The target is an antirepressor protein C-terminal domain-containing protein from a termite gut metagenome.

Target sequence: METGITLQQMDALKCAIGYRPYRVENGIHVSTRNWCGYRQEMPFWEDLVVKGYATKRLHRLFNETVYSLSESGIKYLENVLSVKIKIS

Starting nanobody, numbered sequentially along the chain: DVQLVESGGGLVQAGGSLRVSCAASGRTISTYHIGWFRQAPGKEREFVAAIIWDTGRTYYADSVKGRFTISRDSAKNTVYLQMNSLKPEDTAVYYCAAARAISIDYLVRPEKQNYWGQGTQVTVSS

This is the structural model for those sequences.
Amino acid sequence: METGITLQQMDALKCAIGYRPYRVENGIHVSTRNWCGYRQEMPFWEDLVVKGYATKRLHRLFNETVYSLSESGIKYLENVLSVKIKIS
Amino acid sequence: DVQLVESGGGLVQAGGSLRVSCAASGRTISTYHIGWFRQAPGKEREFVAAIIWDTGRTYYADSVKGRFTISRDSAKNTVYLQMNSLKPEDTAVYYCAAARAISIDYLVRPEKQNYWGQGTQVTVSS
């Protein structure tokens, strides 16, 4: 197990891209989003940002902190899950 | 190859309620997020509400928060917009739309929607 992040953080990365094992075809998961929004900053996502696995921004219309996987975060998931991830 | 068909529009008195439906079909429909937009006469099409297909997370324009509720029935591939406490300014053609929302901004931008329904008229009388 990677010593850099928790299981909660792993689940958060998967959720942000809508990861579903049954959508993997020929080793590729096509994700139709790369974000998850919260009404406030979330400590477990903030840690992912510090580690370079995620980015954040304030979405003013919805008044949410929106987190997205960075390129490094995507590659981290690809390695752990043994799949290629396409954001499309 | 995605088709969206709205229904349930009509005339209702201010303070009343109405529910509109969006029947979605097409073999790739599960890769799209569904939302509602509306267009009043002489105005641009504006965002009303959206639902994230796999999580069920919902988003609303400020003008409708607390009054409108978006929901879905996954078995029927149908998205609903329950409109309560209706006001004359809610009068518009209501459109269902589908988009791949790679960014959250896509939920609210009419030009980012990939498919549109034909629209259903909602008229709120005083």

All structures and binding effects described here are computed predictions, not laboratory measurements.

## Variant 1: T31Y

Binder T31, in CDR1, only grazes target T32. The computed result for T31Y is tighter binding. Y31 rests against target R23 and T32 and makes a backbone hydrogen bond to T32, while binder R100 gains a hydrogen bond to the target S88 backbone. The ring probably fills space that threonine cannot reach. This variant becomes the template.

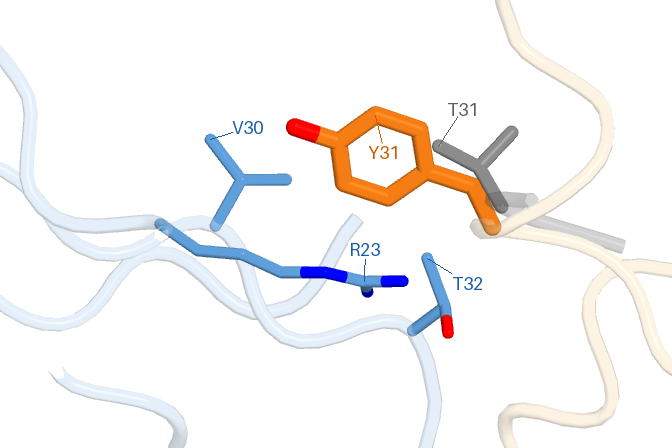
T31Y beside target R23, V30 and T32, with the old side chain gray, the new one orange and target residues blue. Only one of the repeated predictions is pictured each time, with dashes for its possible hydrogen bonds; the text follows the consensus of the predictions, so the two can differ.

## Variant 2: H33S and D54A

Binder H33, in CDR1, brushes target T32 and R33, and D54, in CDR2, forms salt bridges with target R20 and R33. Relative to the template, H33S with D54A gives a roughly equivalent predicted binder. S33 has no stable contact, A54 hardly reaches R33, and hydrogen bonds from binder S30 to target R23 and R100 to S88 drop out. The salt bridges seem dispensable, at least alongside H33S. The template stays.

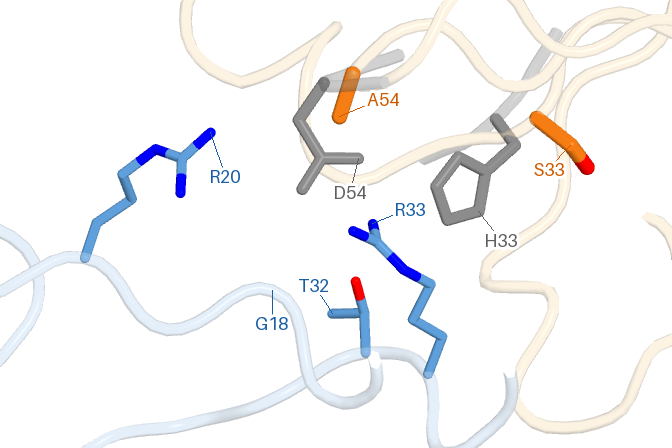
D54A and H33S with target G18, R20, T32 and R33.

## Variant 3: D54E

Binder D54 lies against target R20 and pairs with it and R33. As a variant of the template, D54E is a weaker predicted binder. E54 pairs with target R23 and R33, leaving R20, and binder R100 loses its bond to S88. The charge is unchanged, so the extra length may be a poor fit.

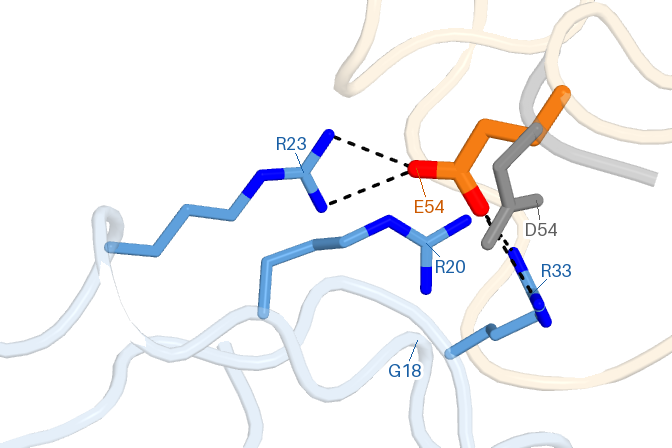
D54E with target G18, R20, R23 and R33.

## Variant 4: E111N

Binder E111, in CDR3, makes no lasting contact with the target. Put simply, E111N is expected to leave the binder sticking much as before. N111 also stays clear of the target, which probably explains why removing the charge matters little. The change is not kept.

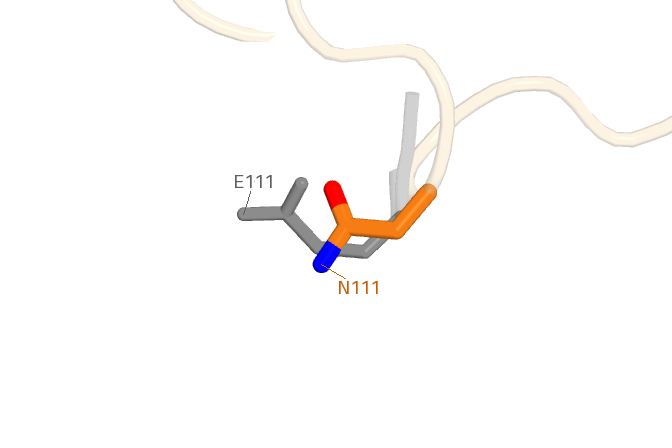
E111N, with no target residue near enough to draw.

## Variant 5: Y59F and I104L

Binder Y59, in CDR2, contacts target W35, F62 and E64 and hydrogen-bonds to E64. I104, in CDR3, nestles against target W35, H59, F62 and V66. After Y59F and I104L, the binder is predicted to bind far more loosely. F59 lacks the hydroxyl and loses E64, L104 loses V66, and the R100 bond to target S88 goes. Either change could be responsible.

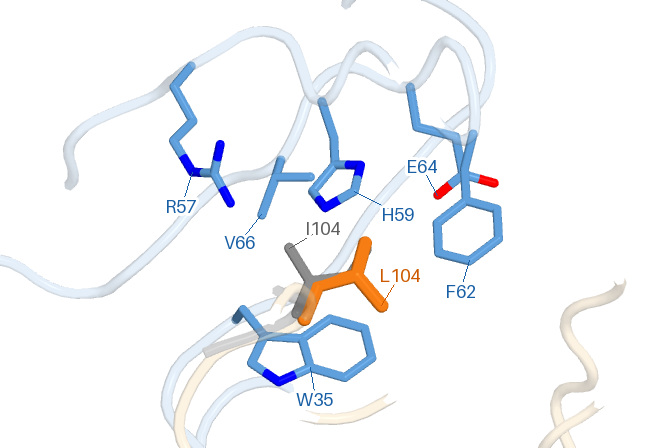
I104L with target W35, R57, H59, F62, E64 and V66.

## Variant 6: D105Q

Binder D105, in CDR3, forms a salt bridge with target R57 and a hydrogen bond with H59. With D105Q included, the binder is expected to underperform the template. Q105 only skims those residues, and binder R100 again lets go of S88. A neutral amide probably cannot replace a carboxylate beside the arginine.

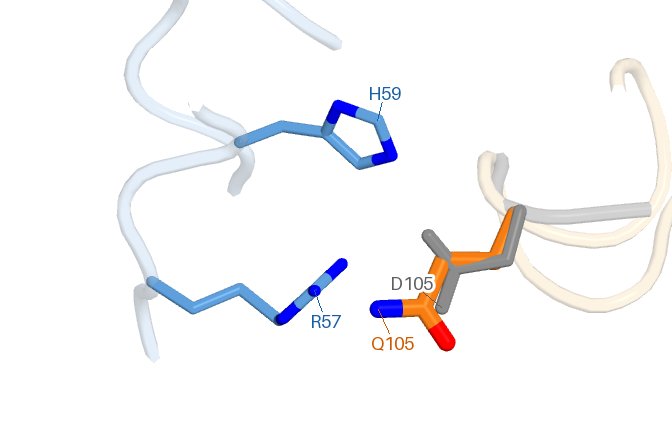
D105Q with target R57 and H59.

## Variant 7: I104S

Binder I104 sits in the largely nonpolar patch of target W35, H59, F62 and V66. The computed result for I104S is much weaker binding. S104 keeps W35 and V66 and hydrogen-bonds to target R57, but loses H59 and F62; the R100 bond to S88 also goes. The new polar contact apparently cannot make up for a poorly filled patch.

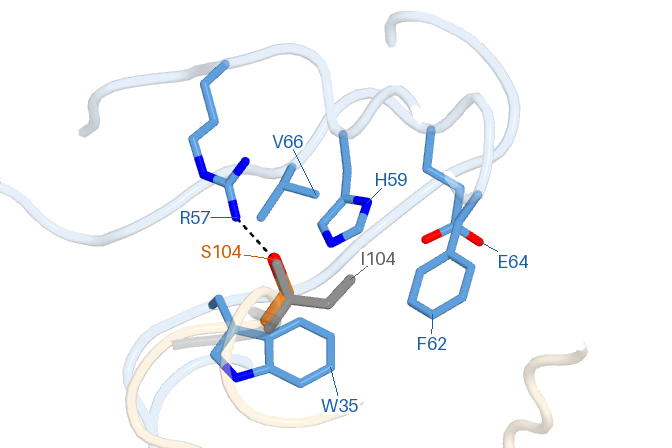
I104S with target W35, R57, H59, F62, E64 and V66.

## Variant 8: S30G, R100Y and S103L

Binder S30, in CDR1, hydrogen-bonds to target R23. In CDR3, R100 touches target T32 and bonds to the S88 backbone, and S103 grazes target W35 and R57. Relative to the template, these changes make a poorer predicted binder. G30 holds R23 by its backbone alone, Y100 keeps only T32, and L103 just brushes W35. Lost hydrogen bonding may contribute, but no single change can be blamed.

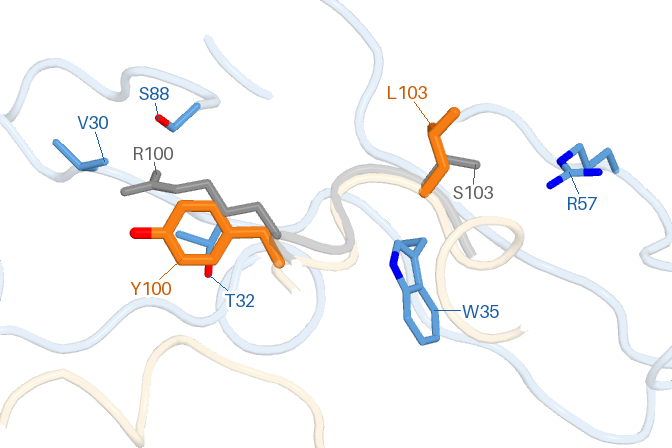
R100Y and S103L with target V30, T32, W35, R57 and S88.

## Variant 9: Y31R

Binder Y31 leans on target R23 and T32, with a backbone hydrogen bond to T32. As a variant of the template, Y31R is a weaker binder in the prediction. R31 scarcely meets either residue, and the R100 bond to target S88 is absent. A flexible, positive side chain probably settles poorly next to R23.

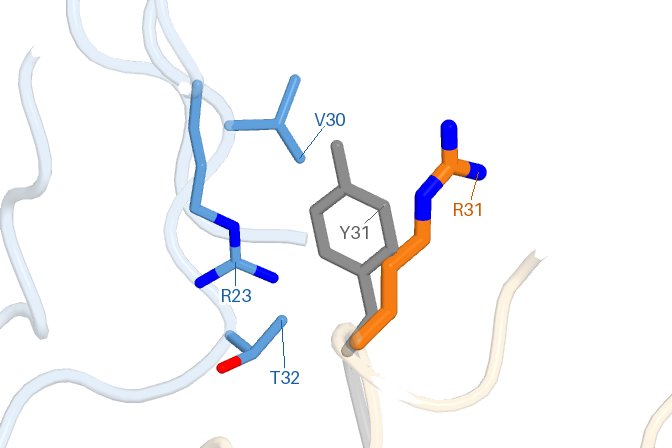
Y31R with target R23, V30 and T32.

## Variant 10: D54I

Binder D54 pairs with the positive charges of target R20 and R33. Put simply, D54I is predicted to make the binder stick far less tightly. I54 lies against target G18 and R20, with no salt bridges. Since alanine was tolerated alongside H33S, branched nonpolar bulk in this charged spot is a likelier cause than lost charge alone.

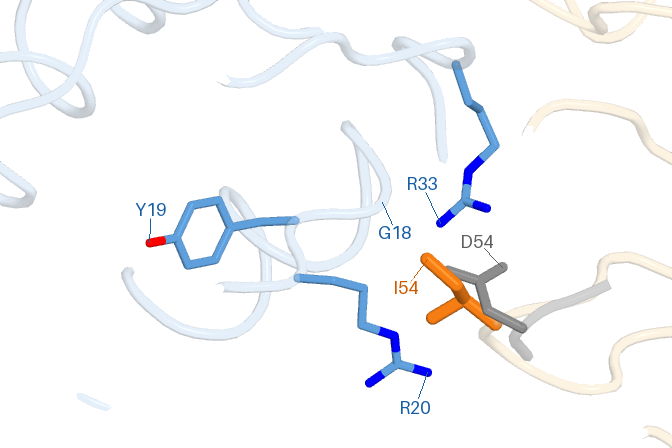
D54I with target G18, Y19, R20 and R33.

## Variant 11: R57K

Binder R57, in CDR2, hydrogen-bonds to the target G37 backbone and forms a salt bridge with E64. After R57K, the binder is expected to bind tighter. K57 makes the same interactions, so the contacts do not explain the gain. This variant becomes the template.

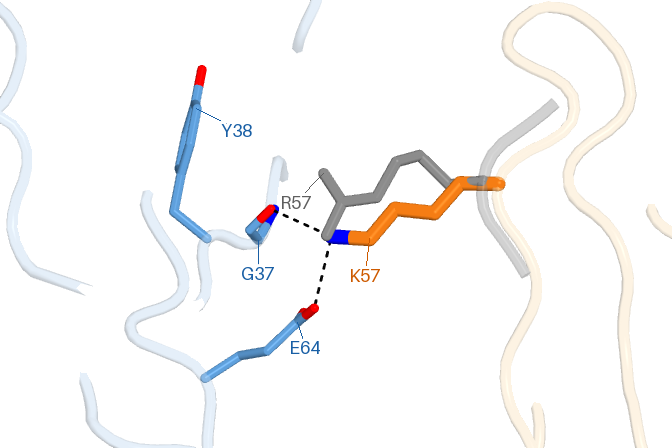
Binder R57K with target G37, Y38 and E64.

## Variant 12: Y31N and L107Y

Binder Y31 covers target R23 and T32, and L107, in CDR3, rests on target W35. With Y31N and L107Y included, the binder is predicted to fall far short of the template. N31 hydrogen-bonds to R23 and touches T32 but loses the backbone bond, while Y107 still meets W35. Losing the ring at 31 or crowding W35 might be responsible; the effects are not separated.

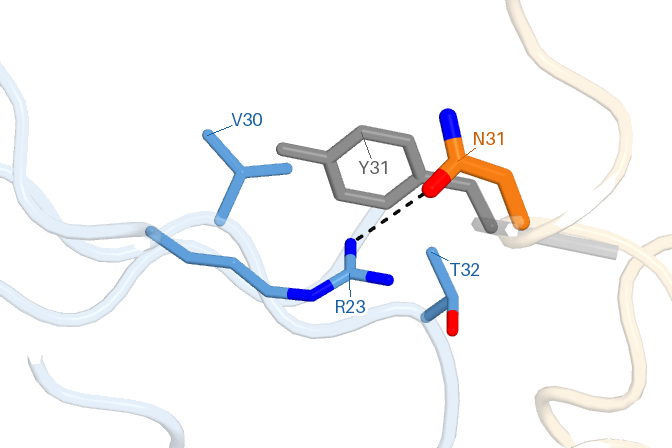
Y31N with target R23, V30 and T32.

## Variant 13: D105L

Binder D105 engages target R57 and H59 through its carboxylate. The computed result for D105L is much weaker binding. The complex cannot be placed reliably, so the new contacts are unknown. As with glutamine, the likely problem is that target R57 loses its charged partner, and leucine cannot even offer a side-chain hydrogen bond.

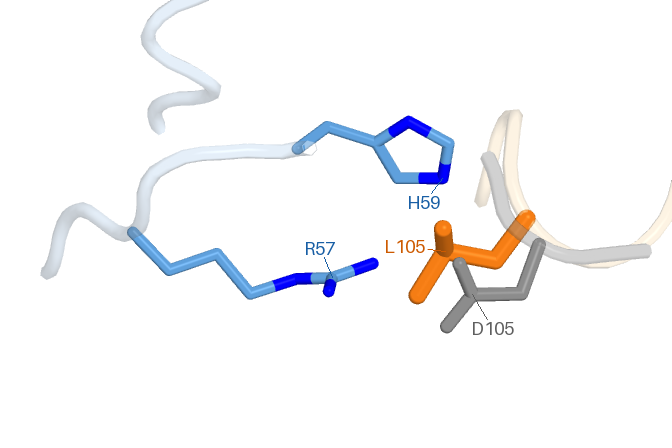
D105L laid onto the template's pose, with target R57 and H59.

## Variant 14: S103W and D105Q

Binder S103 lightly touches target W35 and R57, while D105 bonds to target R57 and H59. Relative to the template, S103W with D105Q makes a poorer predicted binder. W103 only grazes target W35, R57 and S68, and Q105 loses the polar bonds, though binder I102 gains a backbone hydrogen bond to W35. D105Q was unfavorable alone and may account for the result.

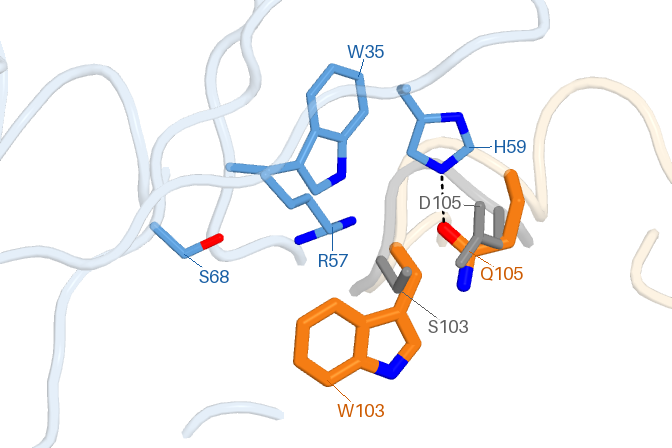
D105Q and S103W with target W35, R57, H59 and S68.

## Variant 15: T55L and A101S

Binder T55, in CDR2, hardly reaches target C15 and R33, and A101, in CDR3, makes a backbone hydrogen bond to target W35. The variant with T55L and A101S is a stronger predicted binder than the template. L55 settles against C15 and R33, and S101 keeps the backbone bond. Leucine's longer reach is a plausible cause, but neither change is tested alone. Both enter the template.

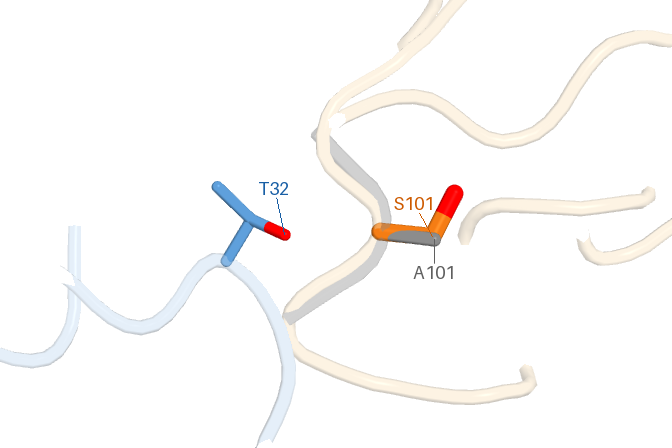
A101S with target T32.

## Variant 16: I104L

Binder I104 fits against target W35, H59, F62 and V66. Put simply, I104L is expected to make the binder stick much less tightly. L104 again misses V66, and binder L55 loses target C15. Leucine matches isoleucine in size but branches farther out, so this patch appears to select for shape. This change could explain variant 5 without Y59F.

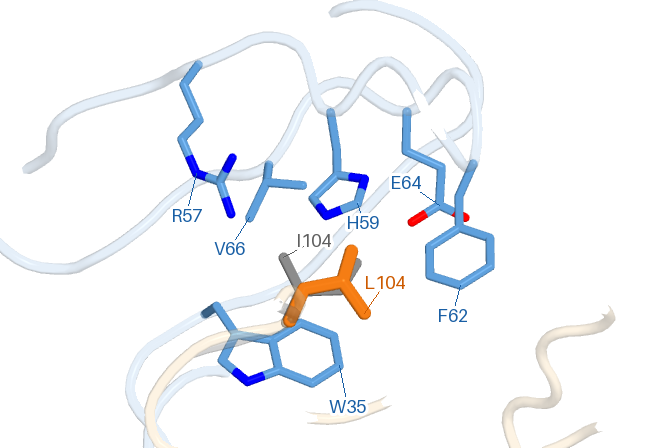
I104L with target W35, R57, H59, F62, E64 and V66.

## Variant 17: S30W, D54W and K57H

Binder S30 hydrogen-bonds to target R23, D54 pairs with R20 and R33, and K57 links to G37 and E64. After S30W, D54W and K57H, predicted binding is far looser. No trustworthy arrangement of the complex emerges. Bulk at 54 is a suspect, given D54I, but all the changes replace polar anchors with rings.

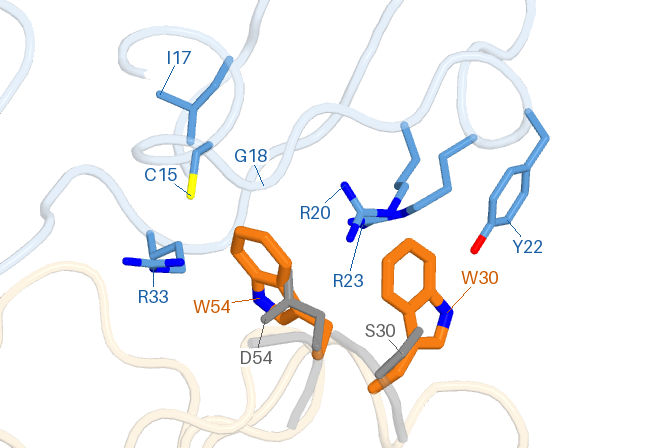
D54W and S30W with target C15, I17, G18, R20, Y22, R23 and R33.

## Variant 18: R100Q

In the current template, binder R100 lies along target T32. With R100Q included, the binder is expected to trail the template. Q100 still touches T32, but binder Y31 no longer packs there. Arginine may help hold the neighboring loop in place.

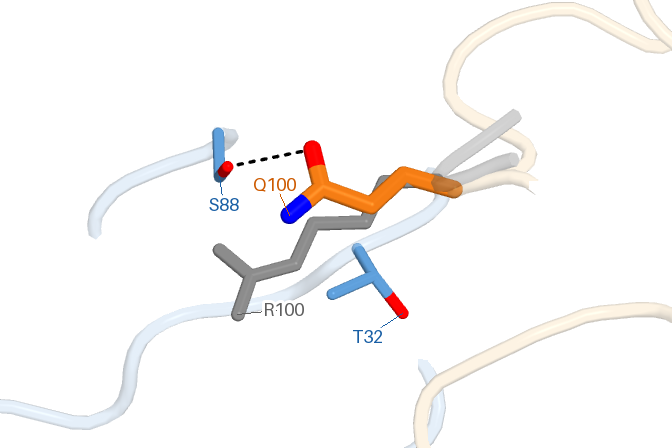
R100Q with target T32 and S88.

## Variant 19: Y31T, S103I and V108T

Binder Y31 contacts target R23 and T32, S103 skims target W35 and R57, and V108, in CDR3, rests on target L61 and F62. The computed result for the three changes is tighter binding. T31 keeps only the backbone bond to T32, I103 brushes W35, and T108 retains L61 and F62. Binder S30 loses its backbone bond to target R23, and D105 its bond to H59. These contacts do not explain the gain, and no change is isolated. All three are kept.

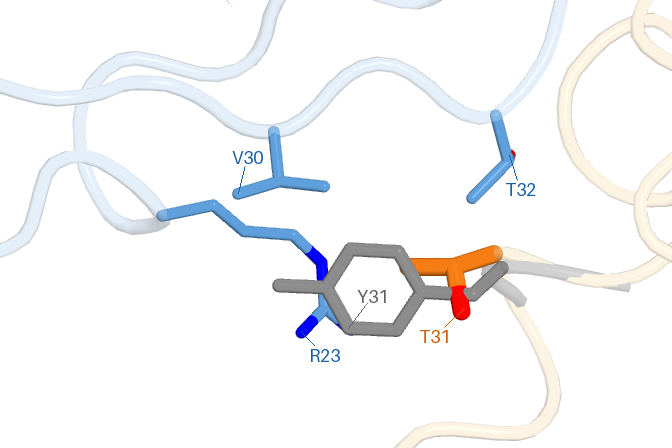
Y31T with target R23, V30 and T32.

## Final design

Variant 19 is the best overall: DVQLVESGGGLVQAGGSLRVSCAASGRTISTYHIGWFRQAPGKEREFVAAIIWDLGKTYYADSVKGRFTISRDSAKNTVYLQMNSLKPEDTAVYYCAAARSIIIDYLTRPEKQNYWGQGTQVTVSS

It carries T55L, R57K, A101S, S103I and V108T, with position 31 back to threonine. Its predicted binding is far better than the starting nanobody's, and its interface is modelled with confidence.

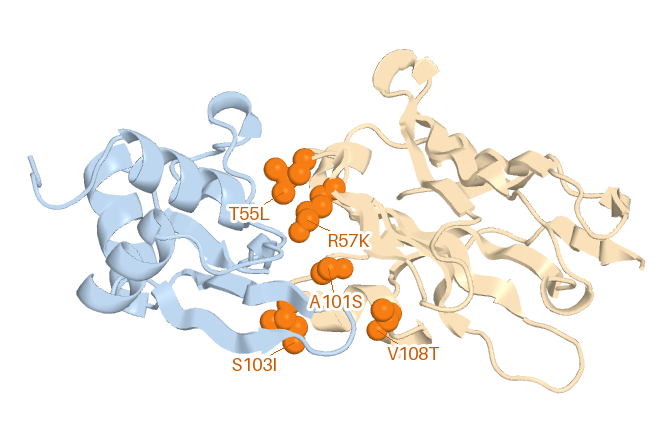
The final complex, with the target pale blue, the binder pale orange and side chains that differ from the start as orange spheres.

## What the target wants

The predictions favor close packing around target W35 and F62, supplied by binder H33, F47, I52, Y59, I104, L107 and T108. Position 104 needs isoleucine's shape, with both leucine and serine faring much worse. Binder S101 and I102 add backbone hydrogen bonds along target T32, N34 and W35.

Around this core, the predictions favor aspartate at binder 105 facing target R57, lysine at binder 57 facing target E64, and arginine at 100 beside target T32. Binder 54 suits a short side chain, with aspartate pairing with target R20 and R33. Leucine at 55 and serine at 101 help as a pair. Position 31 depends on context: tyrosine helps alone, yet threonine appears in the best combination.

The changes to avoid, by these predictions, are reshaping 104, neutralizing 105, enlarging 54, shortening 100 to glutamine and placing arginine at 31.